Mutating a minibinder against a DUF86 domain-containing protein

Target, a DUF86 domain-containing protein: MKDIKPFLRHIIDECEYLENASRNLEFEQFIKDETLKRAFVRSLEIIGEAAKNIPDDIKNKYKHIPWKQIAGLRDVLIHKYFGVDYKNVWKIVKEDIPKLKEDISKILEGLK

Starting binder: SVLSKESEERMYKIMEKLLDGNEKGAEREFEELLASTESEEERAELRRIFEEFKADVRELRAAQ

Predicted starting complex, target first:
Amino acid sequence: MKDIKPFLRHIIDECEYLENASRNLEFEQFIKDETLKRAFVRSLEIIGEAAKNIPDDIKNKYKHIPWKQIAGLRDVLIHKYFGVDYKNVWKIVKEDIPKLKEDISKILEGLK
Amino acid sequence: SVLSKESEERMYKIMEKLLDGNEKGAEREFEELLASTESEEERAELRRIFEEFKADVRELRAAQ
Repeated sequence: MKDIKPFLRHIIDECEYLENASRNLEFEQFIKDETLKRAFVRSLEIIGEAAKNIPDDIKNKYKHIPWKQIAGLRDVLIHKYFGVDYKNVWKIVKEDIPKLKEDISKILEGLK
Repeated sequence: SVLSKESEERMYKIMEKLLDGNEKGAEREFEELLASTESEEERAELRRIFEEFKADVRELRAAQ
């Protein structure tokens, strides 16, 4: 059985970065900052790929977590070629990431 | 962009196959897309995107 803790920590680490970087940030500052836009996109890609690596037996144990939607964050990688919707990236970071971090942290706690 | 809307939509679905780990399906669909694309400019752009995206996917997975 593969240890899933590294994948959970990857998700938590990226969520922590996104929360910290966005806490006192306004959308107008975000949209003008090419470095932050690339970093936020990269963090979402990492979160989505890590979620794909979580085994189904864990996902079935925590069904309230929207695993398919989280894994779908990898699709941001596609949008880099056809136009990234940075308003949607911003919305995900401000509205969805705090809850995701909380949910994944509870899984990690339960594995102890 | 030199890509038609149809080519973008098909390329998006091909890229989804790559993300899902269906590399052979993606390669097959990509070859069909190229074969049906008459514009050399459009074909060149499709090849560039496909190769760069495959590299991005490999890099993303290597980071896990």

All structures and mutation effects here are inferred from computer predictions, not measured.

The first mutant is G21D/I49M/L60R. In the starting binder, our reference, Gly21 grazes target Lys52, Ile49 rests on target Tyr81, and Leu60 lies against target Glu45, Ile46 and Glu49. The prediction is a much worse binder. It cannot be placed reliably on the target. Arginine may suit the nearby glutamates yet cover Ile46 poorly, though any of the mutations could be responsible.

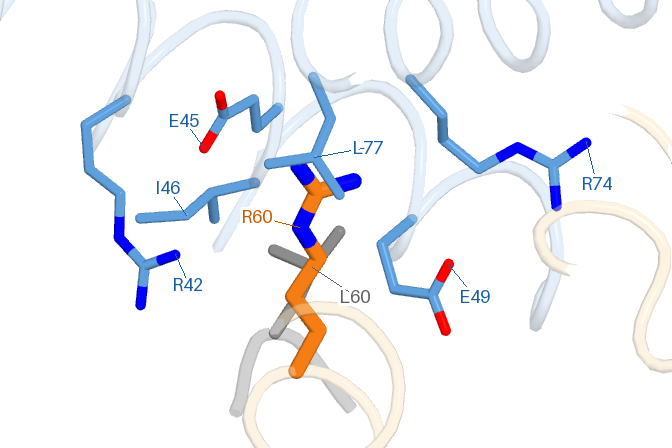
L60R overlaid on the reference pose near target Glu45, Ile46 and Glu49, with the old side chain gray, the new one orange and target residues blue. Throughout, dashed lines are the polar contacts of just the one model drawn; the text goes by what most predictions agree on, which may be fewer bonds.

E16L/F53I/L60Q alters Glu16, near the like-charged target Asp75; Phe53, which contacts target Leu77, Ile78 and Tyr81; and Leu60 again. Predicted affinity falls sharply, and the pose is uncertain. Shrinking Phe53 and making Leu60 polar plausibly sacrifices nonpolar contact on the binder's third helix.

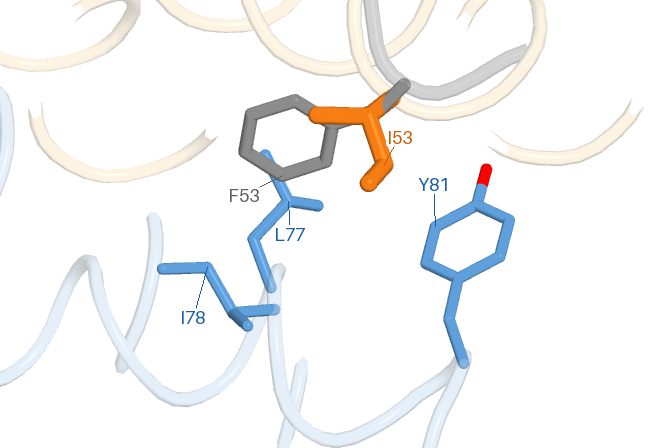
F53I overlaid on the reference pose beside target Leu77, Ile78 and Tyr81.

Consider Y12F. Tyr12, on the binder's first helix, touches target Ile78 and His79 and hydrogen-bonds to the latter. Predicted affinity is lowered, with no dependable pose. Only a hydroxyl is removed, so its hydrogen bond may matter in this reference.

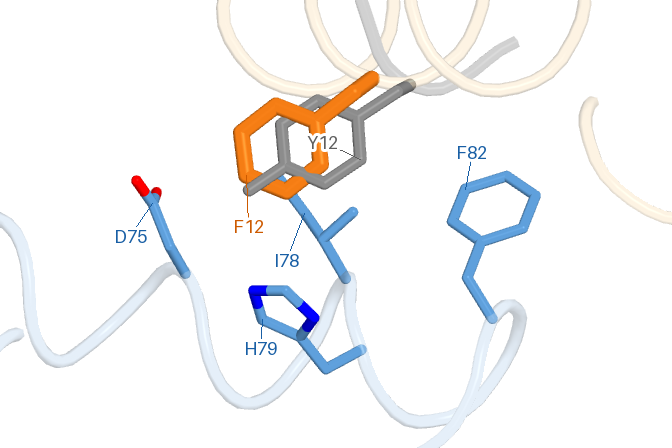
Y12F near target Ile78, His79 and Phe82.

F53Q/V57M/A63G replaces Phe53 along with Val57, which skims target Leu77, and Ala63, which skims target His10 and Arg42. The modelled hold is far weaker, and no clear pose emerges. Glutamine is a poor substitute for a ring among hydrophobic residues, and glycine can loosen a helix, so several causes are possible.

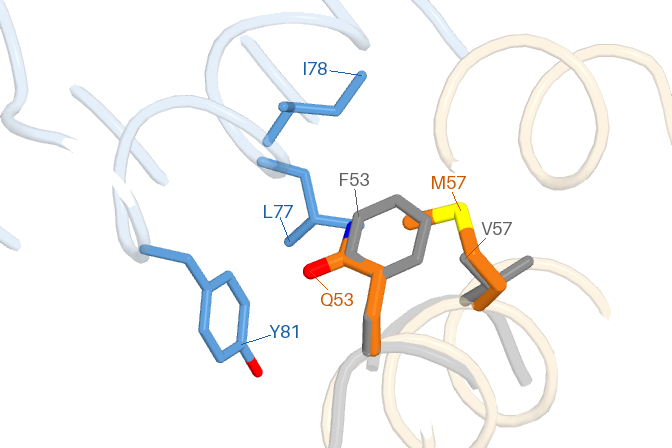
F53Q and V57M overlaid on the reference pose near target Leu77, Ile78 and Tyr81.

In L3I/E8K/L19Y, the original Leu3 brushes target Phe82, Glu8 leans on it, and Leu19 lies against target Arg74 and Ile78, with backbone hydrogen bonds to target Lys52 and Arg74. This is predicted to be a worse binder. Its placement is unresolved; tyrosine might be too bulky at 19, but that mutation is not isolated.

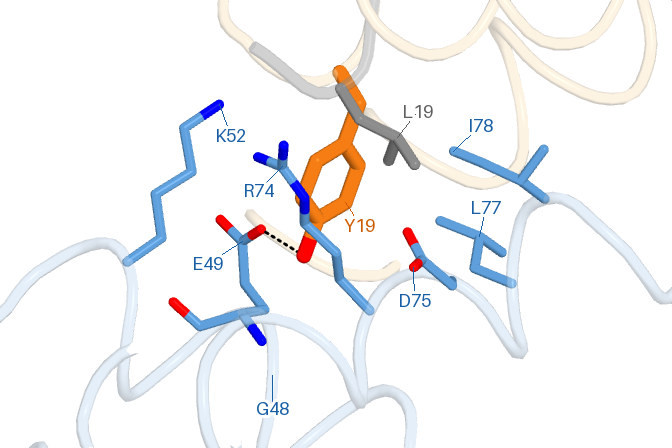
L19Y near target Lys52, Arg74 and Ile78.

Next comes E32A/E52M/R61H. The binder's Glu32 has no lasting target contact, its Glu52 rests on target Tyr81, and its Arg61 forms a salt bridge with target Glu49. Computed affinity falls. Met52 keeps the Tyr81 contact, His61 offers Glu49 a hydrogen bond in place of the salt bridge, and Tyr12 loses its bond to His79. Those weaker polar contacts may explain the drop.

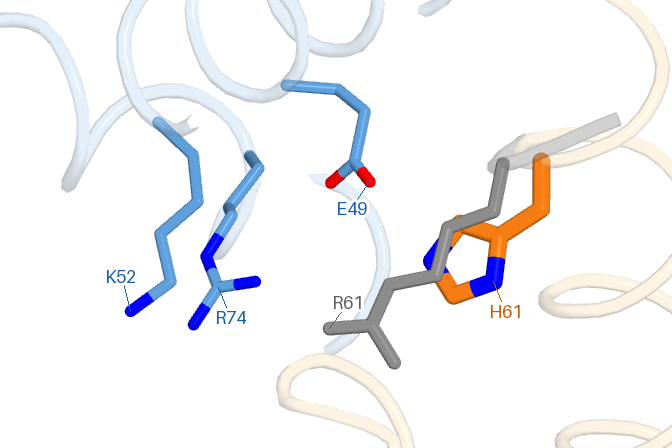
R61H near target Glu49, Lys52 and Arg74.

Consider D56E, at a binder aspartate that touches target Leu77 and hydrogen-bonds to target Tyr81. Predicted affinity is greatly lowered, and the pose cannot be trusted. The charge is unchanged and the side chain just one methylene longer, suggesting that this site needs a precise reach.

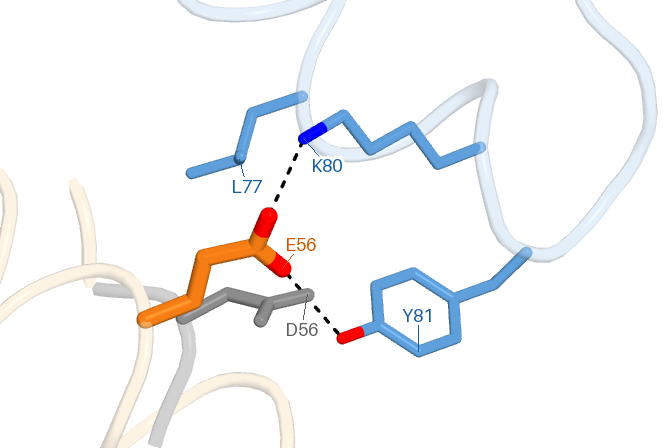
D56E near target Leu77, Lys80 and Tyr81.

L3I alone changes the binder loop residue that brushes target Phe82. The predicted hold is weaker. Ile3 still brushes Phe82, and binder Ile49 now reaches it too, so the contacts do not explain the loss.

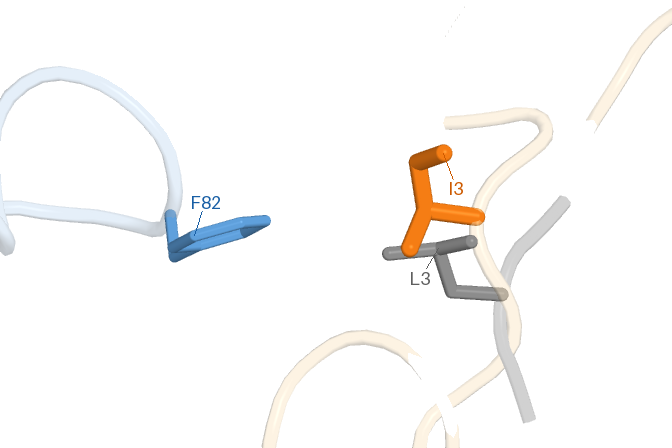
L3I near target Phe82.

E8K/L19M/L60K revisits the binder's contacts with target Phe82, with Arg74 and Ile78, and with the patch around Ile46, respectively. The prediction is a much worse binder, without a reliable pose. Every replacement of Leu60 so far is polar or charged and accompanies a large loss, although always alongside other mutations.

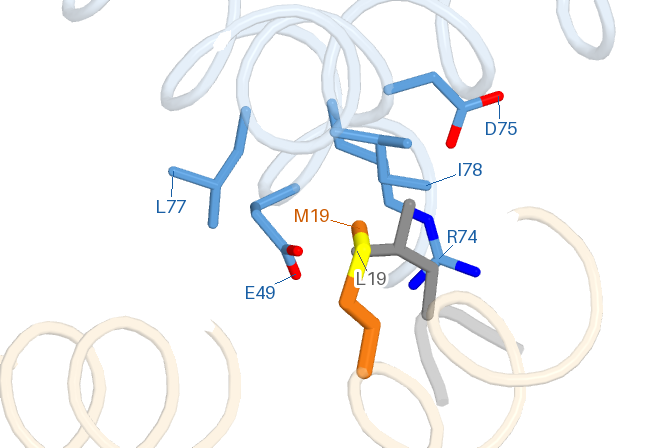
L19M near target Arg74, Leu77 and Ile78.

E8K/I49M/Q64V changes Glu8 beside target Phe82, Ile49 beside target Tyr81, and the terminal Gln64, which touches target Glu49 and Ala50. Predicted affinity rises, and this mutant becomes the reference. Lys8 still meets Phe82, which Met49 and Tyr12 now also reach, while Val64 adds target Phe7 and Ile46 to that position's partners. Arg61 lies less closely against Glu49. Broader hydrophobic contact is a likely reason for the gain, but no single mutation can take the credit.

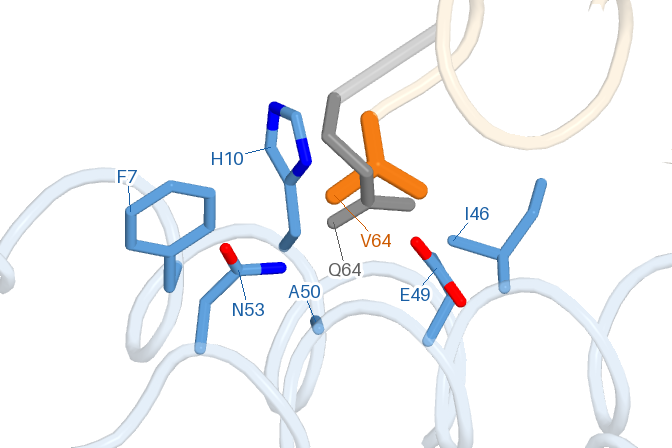
Q64V near target Phe7, Ile46, Glu49 and Ala50.

Consider M15A/E16D/L60V, which shortens Met15, lying against target Ile78, Tyr81 and Phe82; Glu16, near target Asp75; and Leu60, over target Ile46. Predicted affinity is far lower, and the pose is uncertain. The smaller side chains at 15 and 60 probably leave gaps, while Asp16 retains the unfavorable charge.

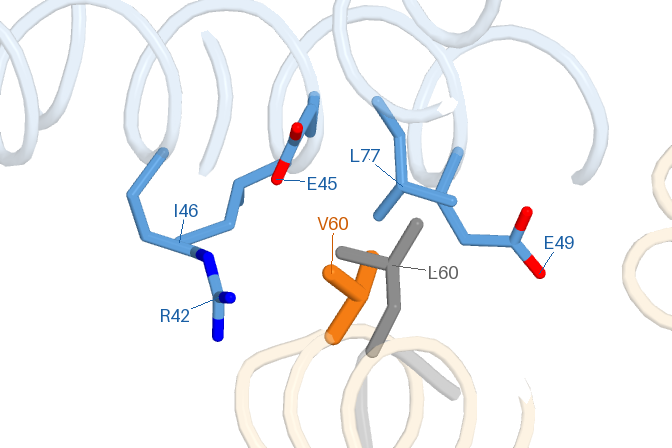
L60V near target Glu45, Ile46 and Glu49.

Y12F returns in the new reference, where Tyr12 contacts target Ile78, His79 and Phe82 and hydrogen-bonds to His79. The modelled hold is about the same, and the mutation is not kept. Phe12 keeps the ring contacts without the hydrogen bond, and binder Glu59 gains a salt bridge to target Arg42. The improved interface may depend less on the hydroxyl than the starting one does.

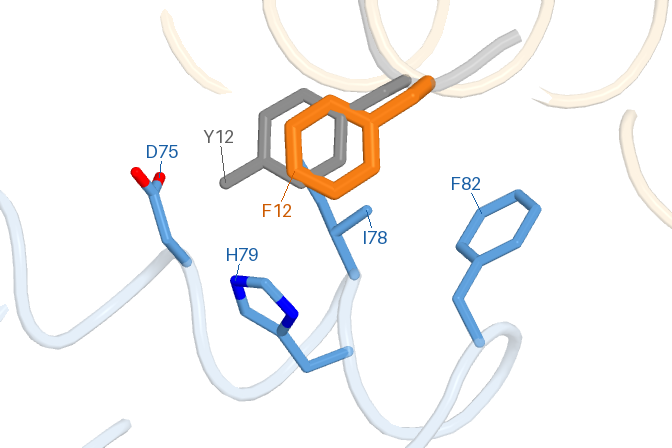
Y12F beside target Ile78, His79 and Phe82.

E52M alone replaces the binder glutamate resting on target Tyr81. It gives a better predicted binder and becomes the reference. Met52 stays on Tyr81, and the salt bridge from Glu59 to Arg42 appears. That bridge also accompanies Y12F without a gain, so methionine's better match to an aromatic ring is the likelier reason. The earlier loss with E32A/E52M/R61H may therefore come from its other mutations or its different background.

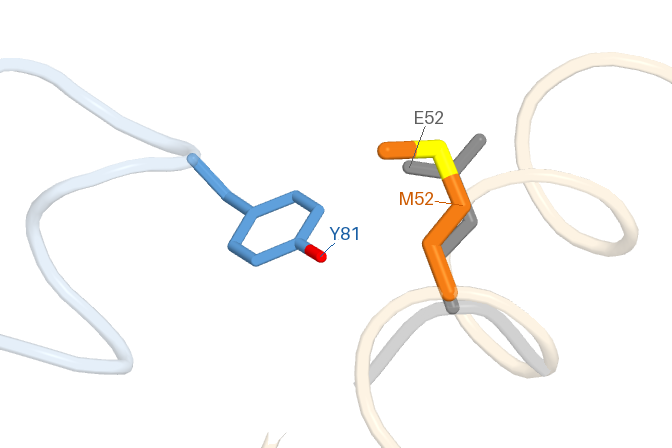
E52M beside target Tyr81.

With D56K, the binder gives up the aspartate that touches target Leu77 and hydrogen-bonds to target Tyr81. Predicted affinity falls steeply, leaving no credible pose. Both longer replacements fare badly, whichever their charge, which suggests that aspartate's short geometry matters.

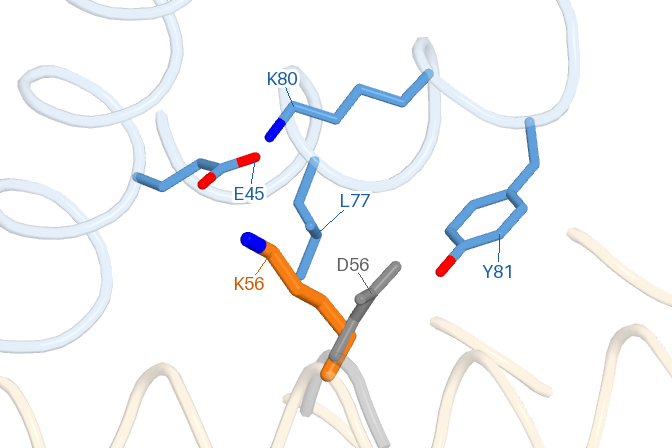
D56K near target Glu45, Leu77, Lys80 and Tyr81.

Consider E16Q/R61H/V64Q. Glu16 touches target Ile78 near Asp75, Arg61 pairs with target Glu49, and Val64 contacts target Phe7, Ile46, Glu49 and Ala50, its backbone bonding to target His10. Predicted affinity is lowered substantially. Gln16 only grazes its neighbors, His61 trades the salt bridge for a hydrogen bond, and Gln64 retains only Glu49. The result fits a useful role for Val64 without isolating it.

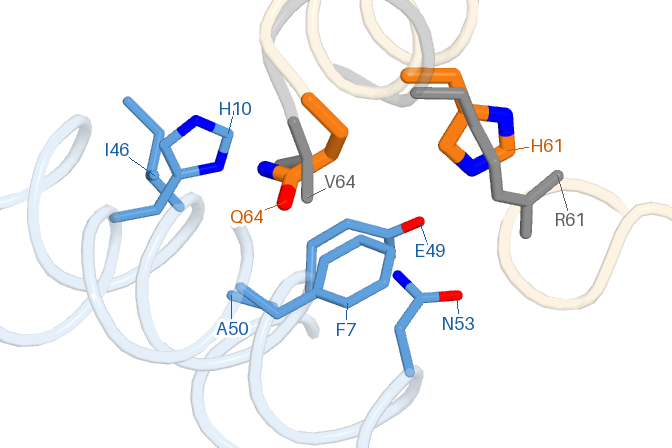
V64Q and R61H near target Phe7, His10, Ile46, Glu49 and Ala50.

T37V changes a binder loop residue with no lasting target contact. The predicted hold is essentially unchanged, and the reference stays. Val37 makes no steady contact either, which probably explains the indifference.

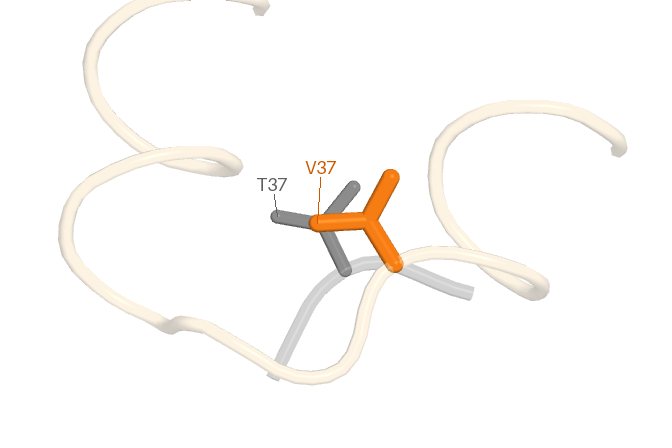
T37V, with no target residue close enough to draw.

E16K reverses the charge of the binder glutamate that touches target Ile78 and sits near target Asp75. The prediction is a better binder, which becomes the reference. Lys16 keeps the Ile78 contact and now lies against Asp75, forming a salt bridge. Repulsion has apparently become attraction, which the leucine, aspartate and glutamine tried here cannot supply in this way.

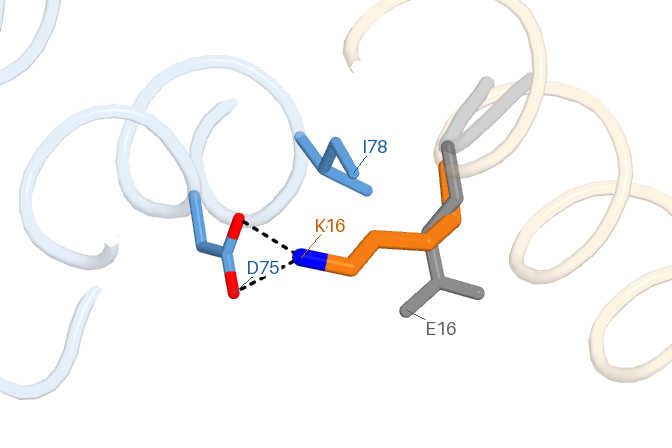
E16K beside target Asp75 and Ile78.

Y12F is applied to this reference, again removing the hydrogen bond to target His79 from a ring that also touches target Ile78 and Phe82. Predicted affinity holds about steady, and Tyr12 is retained. Phe12 preserves the ring contacts, which seem sufficient in this background.

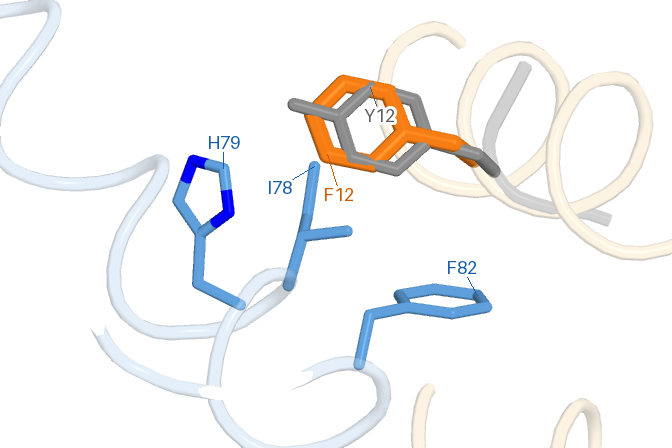
Y12F against target Ile78, His79 and Phe82.

The best design overall carries E8K/E16K/I49M/E52M/Q64V. It has a confidently modelled interface and is predicted to bind far better than the starting binder.

Final binder: SVLSKESKERMYKIMKKLLDGNEKGAEREFEELLASTESEEERAELRRMFEMFKADVRELRAAV

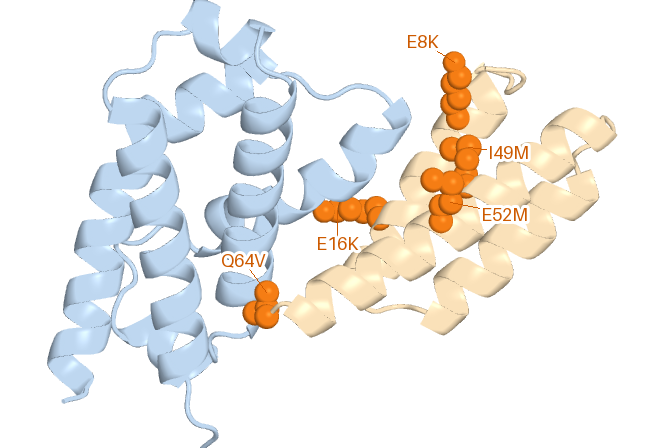
The final complex, with the target pale blue, the binder pale orange and side chains that differ from the start as orange spheres.

The predictions favor a binder that covers the target's Leu77, Ile78, Tyr81 and Phe82 with sizeable nonpolar side chains: Met11, Met15 and Leu19 from its first helix, and Met49, Met52 and Phe53 from its third. An aromatic ring suits binder position 12, with tyrosine the safer choice because its hydroxyl matters in the starting background. Leu60 and Val64 cover a second target patch around Ile46, extending to Phe7 and Ala50.

Among polar contacts, single mutations most clearly favor Asp56 for its hydrogen bond to target Tyr81, and Lys16 opposite target Asp75. The final model also pairs binder Asp20 with target Arg74 and binder Glu59 with target Arg42, though neither residue is tested. The predictions argue against a longer side chain at binder position 56, an acid at 16 or 52, and isoleucine at 3. Less certainly, since the evidence comes from combined mutations, they disfavor smaller or polar replacements for Met15, Phe53, Leu60 and Val64, substitutions at Leu19, and histidine at 61.